A phenylalanine on a helix, flanked by glutamates and lying beside a strand, is the landmark of this site on a type II toxin-antitoxin system RelE/ParE family toxin from Collinsella. The binder is a nanobody, and residues are numbered sequentially along each chain, not by an antibody scheme. Every structure and binding outcome here comes from computation, and none has been measured.

Target sequence: MTYRIRVVPALTERLGEITTYIRDDLGLPKSASMLYDDLEAKFAVIEEFPRAYMVDKDASRAIGEEIRGVSIRSFKLLYWIDDAEQTVLAFAILFRGEDPKALSKNTFLL

Starting nanobody: DVQLQASGGGSVQAGGSLRLSCVASQNIIIFYEMGWYRQVPGSQRERVALIRYRKTDYAGSVEGRFTISRDNAKNSIYLQMNNLKPEDSAVYYCRAENFGTYWGQGTQVTVSS

This is the structural model for those sequences.
């Protein structure tokens, strides 16, 4: 059974900001394109194997749900699995070393 | 708010080719199921091609002739339509779906015998 990954709007906006910064401010359009390619590859894996990547203990504690994370370049993408709906919610991206303390279950609803 | 702008329609003889383009207003298309639908007057919109991440899906009537693709750097998807037939004549619509469904305005494709 294949799950369907959905990206919450706040994460869509954040990823757009990150890629724009890499492409325009740093002048690295190939690196921005490779970030998109890496995201696509990780999402494809998650849709087939939602539990392929490790549980993020800090994010899980902060949110109160089992949260998994996958490394994408210098970031970690966080996602939650809804088995009942066969859906994966990608809801946050953290820069390396970023503290997940501000994360909450309401993050999924934004 | 997602805005989609479709273009590339026109008139072509049967057997010809056209390439449709759809540009999104923001860097969001990688995160959406994107696609092309088409409609003739008096009918419902029908699926033509979908793309989500690295997976594609085609209606049987266009498989092998049409190719959907995505260019993330240009915030665009495309539909390469080869070996066009009169029955491919329709208004073609770009669609994006995530938590909601968004449509572009249509672009007319007309294939003459």
């Amino acid at each position: 059974m294949t799950y369907r990954i959905r990206v919450v709007p706040a994460l869509t906006e954040r990823l757009g900001e990150i890629t724009t910064y890499i492409r325009d401010d740093l002048g690295l359009p190939k690196s921005a394109s490779m970030l998109y390619d890496d995201l696509e590859a990780k999402f494809a894996v998650i849709e087939e194997f939602p539990r392929a990547y490790m549980v993020d203990k800090d994010a899980s504690r902060a949110i109160g749900e089992e949260i998994r994370g996958v490394s994408i370049r210098s970031f970690k993408l966080l996602y939650w699995i809804d088995d009942a709906e066969q859906t994966v919610l990608a809801f946050a991206i953290l820069f390396r070393g970023e503290d997940p303390k501000a994360l909450s279950k309401n993050t999924f609803l934004l | 708010d997602v805005q989609l702008q479709a273009s590339g329609g026109g008139s072509v003889q049967a057997g010809g080719s056209l390439r449709l383009s759809c540009v999104a207003s923001q860097n969001i298309i990688i995160f959406y199921e994107m696609g092309w639908y088409r409609q003739v007057p008096g009918s419902q919109r029908e699926r033509v091609a979908l793309i989500r991440y690295r997976k594609t899906d085609y209606a049987g009537s266009v498989e092998g002739r049409f190719t959907i693709s995505r260019d993330n750097a240009k915030n665009s998807i495309y539909l390469q339509m080869n070996n066009l037939k009169p029955e491919d004549s329709a208004v073609y619509y770009c669609r994006a779906e995530n938590f909601g469904t968004y449509w572009g305005q249509g672009t007319q494709v007309t294939v003459s015998s």

The starting nanobody is the first working design. What happens when it takes F31R in CDR1 and F99L in CDR3?

Prediction: The mutant underperforms in silico and is dropped. Binder F31 lies against target V7, T12, L15, L39 and F43, while binder F99 covers the target from R6 to P9. The mutant cannot be placed reliably. A charge probably suits that greasy patch poorly, but the two substitutions cannot be judged separately.

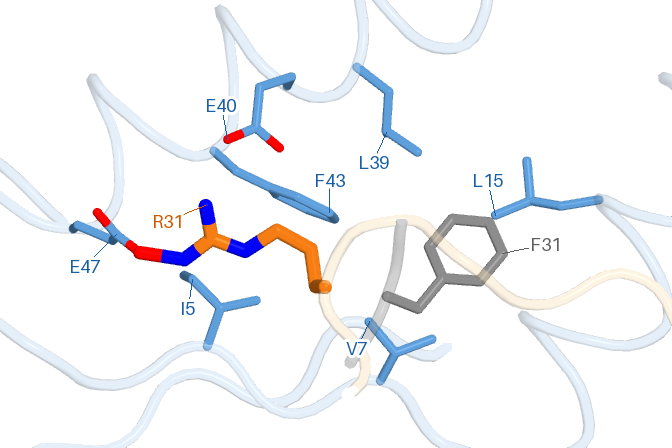
F31R near target V7, L15, L39 and F43, with the old side chain gray, the new one orange and target residues blue. Dashes in these pictures mark polar contacts in a single prediction; only those that persist from model to model count as bonds in the text.

How does E33I in CDR1 affect binding?

Prediction: Computed binding goes down, so E33 stays. This glutamate forms a salt bridge with target R4, which isoleucine cannot do. That loss is a likely cause, though the mutant's position is uncertain.

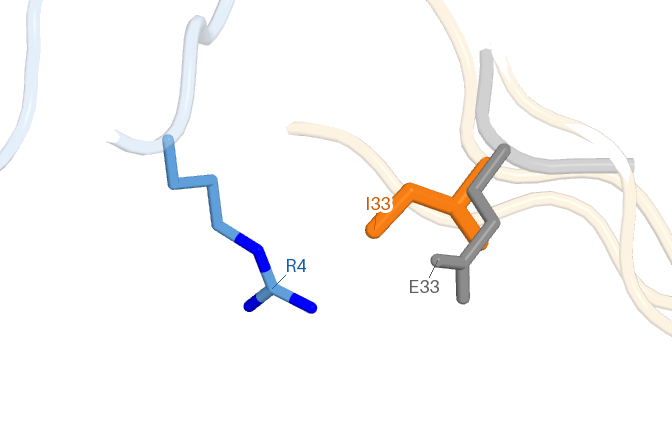
E33I beside target R4.

What about E97Q in CDR3?

Prediction: Predicted affinity falls, and the working design is unchanged. Binder E97 also pairs with target R4. Glutamine keeps the shape without the charge, suggesting that the charge matters here, although no dependable model of the complex emerges.

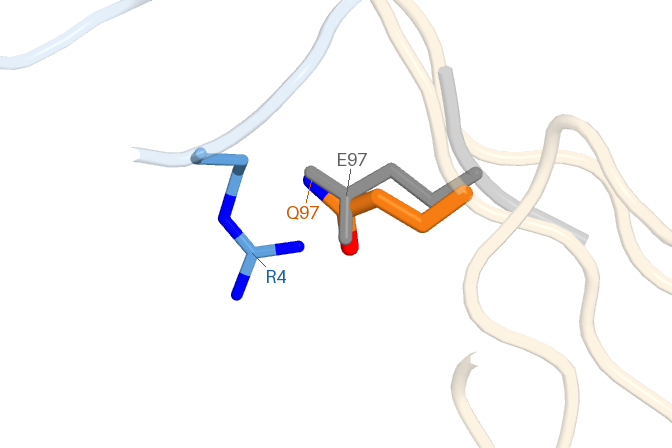
E97Q beside target R4.

What does N98S do to the same loop?

Prediction: It is predicted to be damaging and is set aside. Binder N98 hydrogen-bonds through its backbone to target R6 and also bonds to the backbone of target V7. The shorter serine may support this arrangement less well, but its contacts are unresolved.

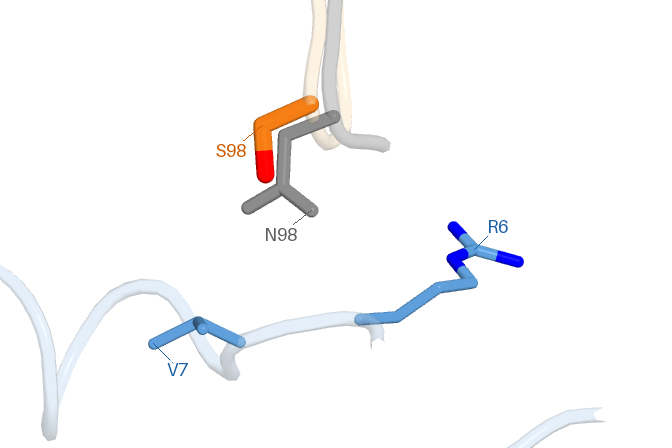
N98S near target R6 and V7.

How does the nanobody respond to Y53F in CDR2?

Prediction: The substitution is predicted to be tolerated, but without a gain Y53 stays. Its ring rests on target I5, F43 and E47. Phenylalanine lacks only the hydroxyl, so the ring may be what counts, though the mutant's placement is in doubt.

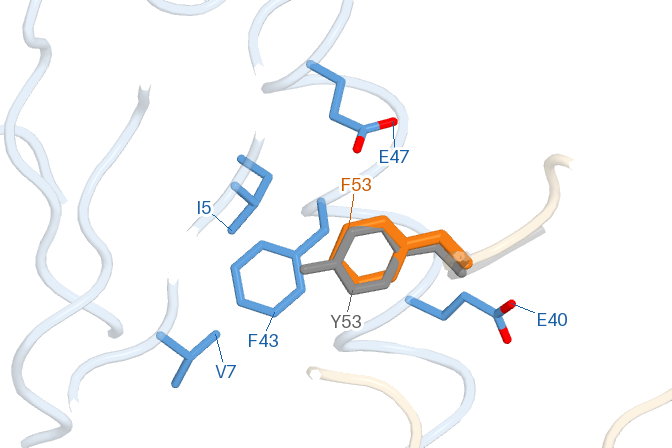
Y53F among target I5, F43 and E47.

What follows from R54G in CDR2?

Prediction: Predicted affinity rises, and this becomes the working design. Binder R54 leans on target E40 without forming a salt bridge, whereas G54 hydrogen-bonds to E40 through its backbone. Binder F99 also reaches target L110. Glycine's small size and flexibility may let the loop settle closer.

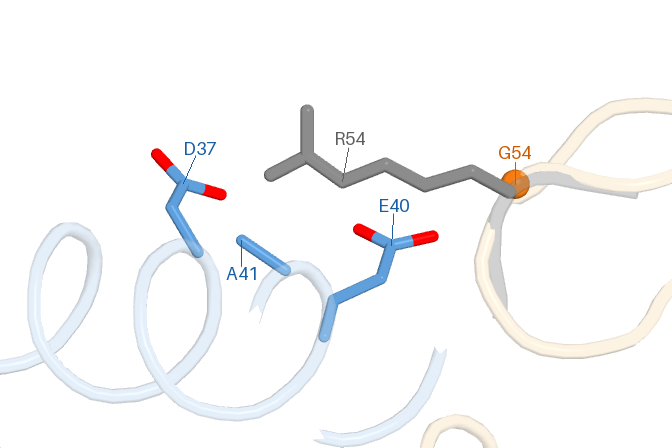
R54G near target D37, E40 and A41.

Where does I30F in CDR1 leave the design?

Prediction: Computed binding holds steady, and the mutant is not adopted. Binder I30 now touches target Y36 and E40, and the larger ring adds L39 and F43. However, binder N27 loses its backbone hydrogen bond to target Y36 and binder F99 leaves target V8, which may cancel the gain.

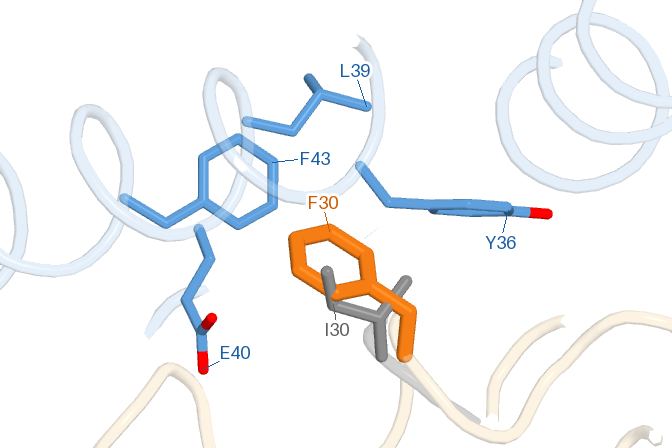
I30F against target Y36, L39, E40 and F43.

What is the effect of R52E in CDR2?

Prediction: Predicted affinity falls sharply, so R52 remains. This arginine sits near the like charge of target R4 but forms a salt bridge with target E47. Glutamate could attract R4 but would repel E47. The outcome suggests that the E47 pairing matters more, though the mutant has no trustworthy pose.

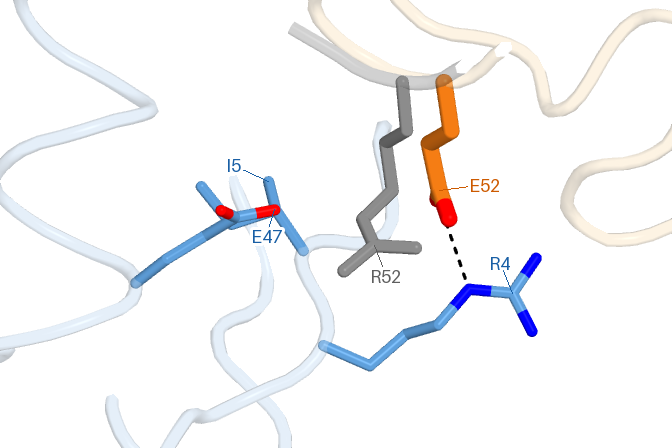
R52E near target R4, I5 and E47.

How does I29V in CDR1 fare?

Prediction: It outperforms the working design in silico and replaces it. Neither residue touches the target consistently. Elsewhere, binder N27, I28 and E33 lose contacts with target Y36, T12 and R4, respectively. The contacts do not explain the improvement.

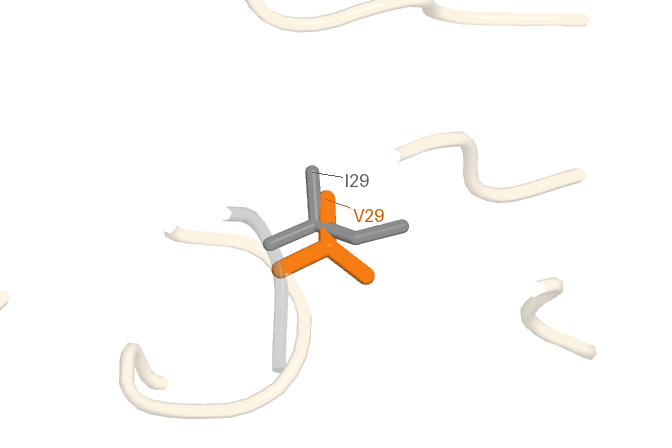
I29V, with no target residue near enough to be drawn.

What comes of combining I30F with N98T?

Prediction: Computed binding goes up greatly, and both substitutions are carried forward. The nanobody shifts on the target. Binder position 30 moves from target Y36, L39 and E40 to V7, T12, L15 and Y36, largely displacing binder F31. Binder V29 now meets target Y36 and L39, and binder N27 settles against Y36. Binder T98 keeps the backbone hydrogen bond to target R6 but gives up the contacts with V7. The rearranged CDR1 may fit the hydrophobic patch better, but this mutant alone cannot assign the credit.

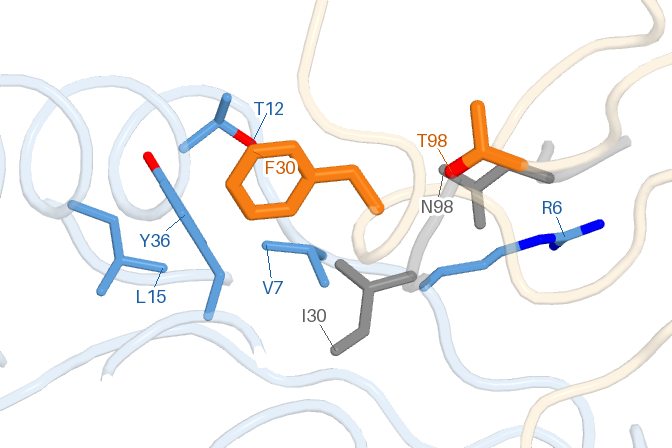
I30F and N98T near target R6, V7, T12, L15 and Y36, with the old binder laid onto the new pose.

What happens with F99M in CDR3?

Prediction: The mutant underperforms badly in silico and is discarded. Binder F99 covers target R6, V7, V8 and L89, but methionine reaches only R6 and L89. Binder N72 also loses its hydrogen bond to target D37. A broad, rigid ring seems to cover this surface better than a flexible chain.

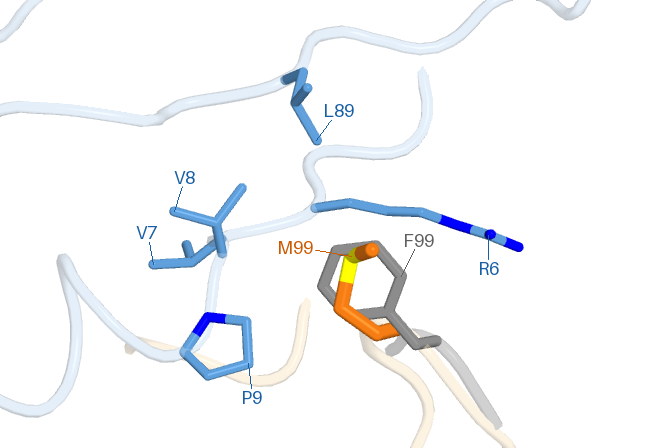
F99M near target R6, V7, V8 and L89.

How do F30Y and T98R fare together?

Prediction: The pair is predicted to be severely damaging, and neither is kept. Binder F30 sits among target V7, T12, L15 and Y36, and binder T98 bonds to target R6. The mutant cannot be positioned with confidence. A hydroxyl in the hydrophobic patch could be responsible, as could an arginine placed beside R6.

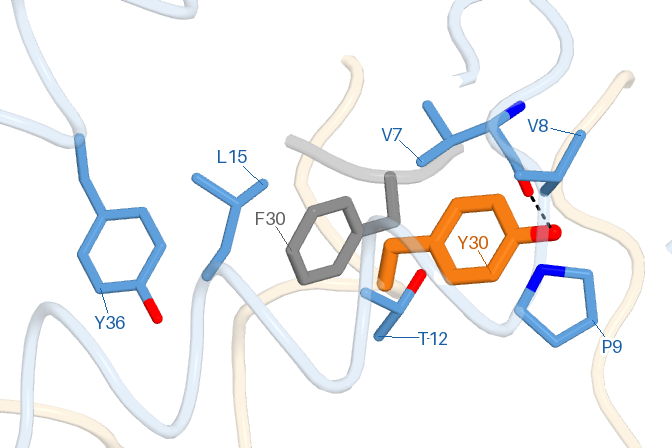
F30Y near target V7, T12, L15 and Y36.

What does K55R do in CDR2?

Prediction: Predicted affinity is about level, so K55 stays. Both side chains form a salt bridge with target E48, while lysine's hydrogen bond to target T2 becomes a simple contact. Either positive residue appears to serve.

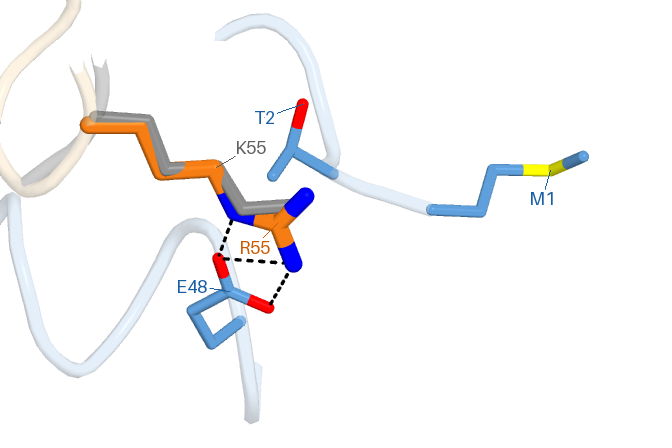
K55R near target T2 and E48.

What results from V29F with F30H?

Prediction: Computed binding goes down steeply, and the working design stands. Binder V29 touches target Y36, L39, E40 and F43, and F29 extends this to V7 and L15. Binder H30 leaves L15 and Y36, bonds to the V7 backbone and lies against P9 and T12. Binder Y32 loses target I5 and R6. The bulk at 29 may crowd out its neighbor, or histidine may be too polar for the patch.

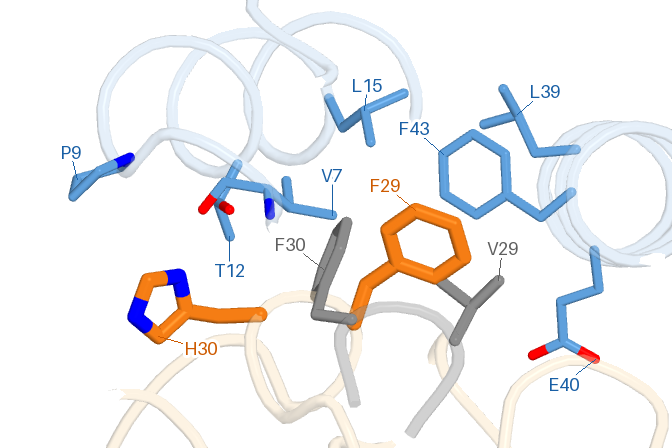
V29F and F30H near target V7, P9, T12, L15, L39 and F43.

How about N27S with V29I?

Prediction: This mutant underperforms in silico and is left behind. Binder position 27 still touches target Y36, and position 29 keeps the same partners, but binder F30 loses Y36. The result agrees with the earlier preference for valine over isoleucine at 29, although N27S may contribute.

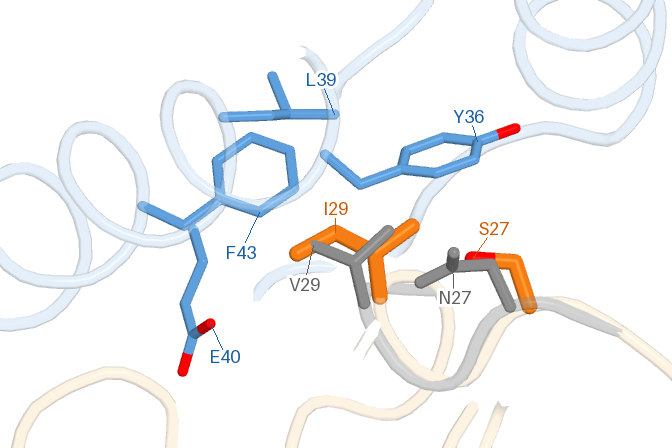
N27S and V29I near target Y36, L39, E40 and F43.

What is the outcome of G54N in CDR2?

Prediction: Predicted affinity falls, so glycine remains. The backbone of binder G54 now hydrogen-bonds to target E47. Asparagine keeps that bond and adds contact with target A44, so lost contacts are not the explanation. Since glycine also does better than arginine, the loop may favor having no side chain here.

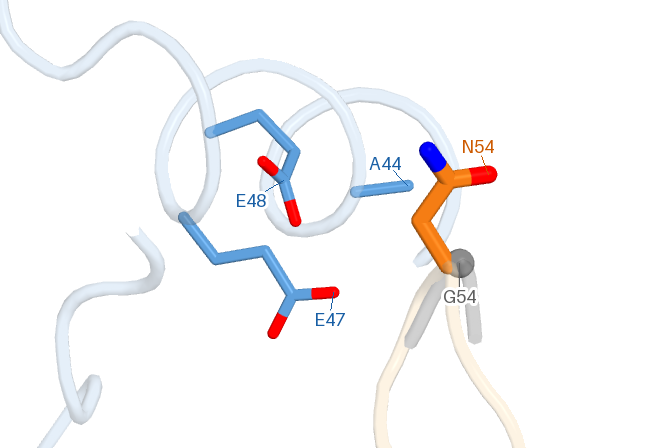
G54N near target A44, E47 and E48.

What do Y32H in CDR1 and Y53L in CDR2 do together?

Prediction: They are predicted to be highly damaging and are not retained. Binder Y32 lies along target R4, I5 and R6, whereas H32 only grazes V7 and T12. Binder Y53 spans target I5, F43, A44 and E47, but L53 keeps just I5. The nanobody shifts, and its V29 leaves target Y36 and L39. One or both tyrosines probably anchor the pose.

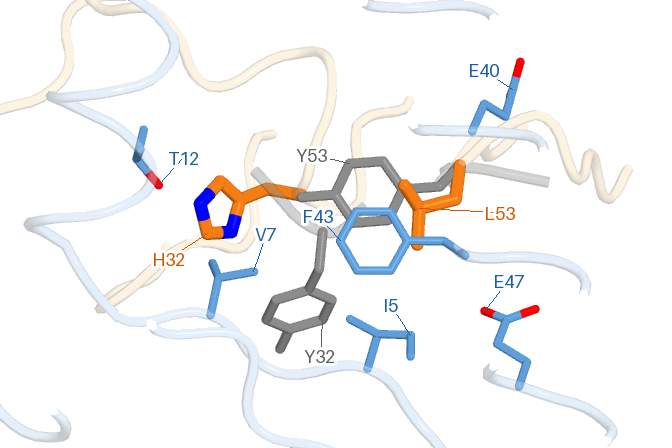
Y32H and Y53L near target I5, V7, T12, F43 and E47, with the old binder laid onto the new pose.

What happens when F30I restores the original residue?

Prediction: Computed binding is essentially unchanged, and F30 is kept. Isoleucine holds target V7 and T12 but loses L15 and Y36, while binder N72 picks up Y36. Because the ring proves dispensable, N98T probably supplies most of the earlier joint gain. Serine does poorly at 98 in the starting design, so threonine's branching may matter, perhaps by shaping the backbone.

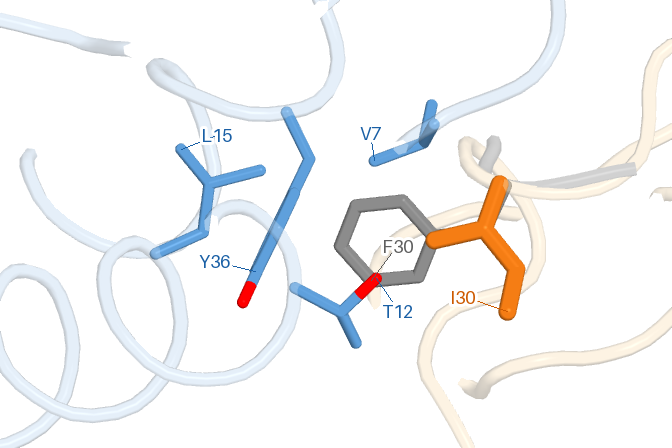
F30I near target V7, T12, L15 and Y36.

And what does F30P do at that position?

Prediction: Predicted affinity drops a long way, so the working design stays as it is. Proline keeps target Y36 but loses V7, T12 and L15. Binder V29 leaves target L39 and E40, and binder Y32 leaves target R6. New contacts from binder N27, N72 and F99 do not compensate. Proline's constrained backbone probably distorts CDR1.

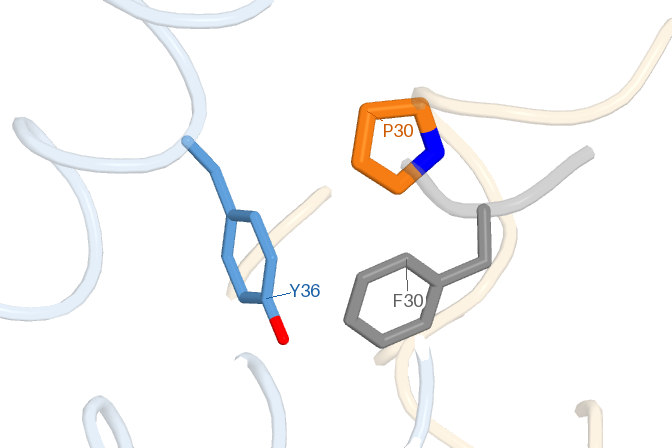
F30P beside target Y36, with the old binder laid onto the new pose.

The best design overall carries I29V, I30F, R54G and N98T. It far outperforms the starting nanobody in silico, and its interface is predicted with confidence.

Final nanobody: DVQLQASGGGSVQAGGSLRLSCVASQNIVFFYEMGWYRQVPGSQRERVALIRYGKTDYAGSVEGRFTISRDNAKNSIYLQMNNLKPEDSAVYYCRAETFGTYWGQGTQVTVSS

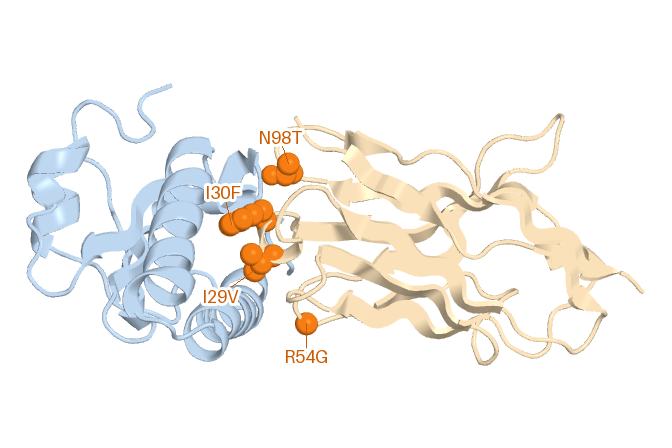
The whole final complex, with the target pale blue, the binder pale orange and side chains that differ from the start as orange spheres.

What does this target want from a binder? The predictions favor hydrophobic cover for the patch between its strand and helices: valine at binder 29 against target Y36, L39 and F43, and phenylalanine or isoleucine at 30 against target V7 and T12. Aromatic rings at binder 32, 53 and 99 lie along the target strand, with Y53 also reaching F43. Glycine at binder 54 and threonine at 98 are favored where the backbone bonds to target E47 and R6.

The acidic helix is best matched by positive residues: binder R52 for target E47, and lysine or arginine at 55 for E48. In the framework, R70 pairs with target E40 and N72 bonds to D37 and E40, though neither is varied here. Binder E33 and E97 matter in the starting pose, but their salt bridges with target R4 are absent from the final interface.

The predictions argue against a negative charge at binder 52, proline at 30, asparagine or arginine at 54, and methionine at 99. Polar rings at 30 and replacements for Y32 also look risky, though they appear only alongside other substitutions.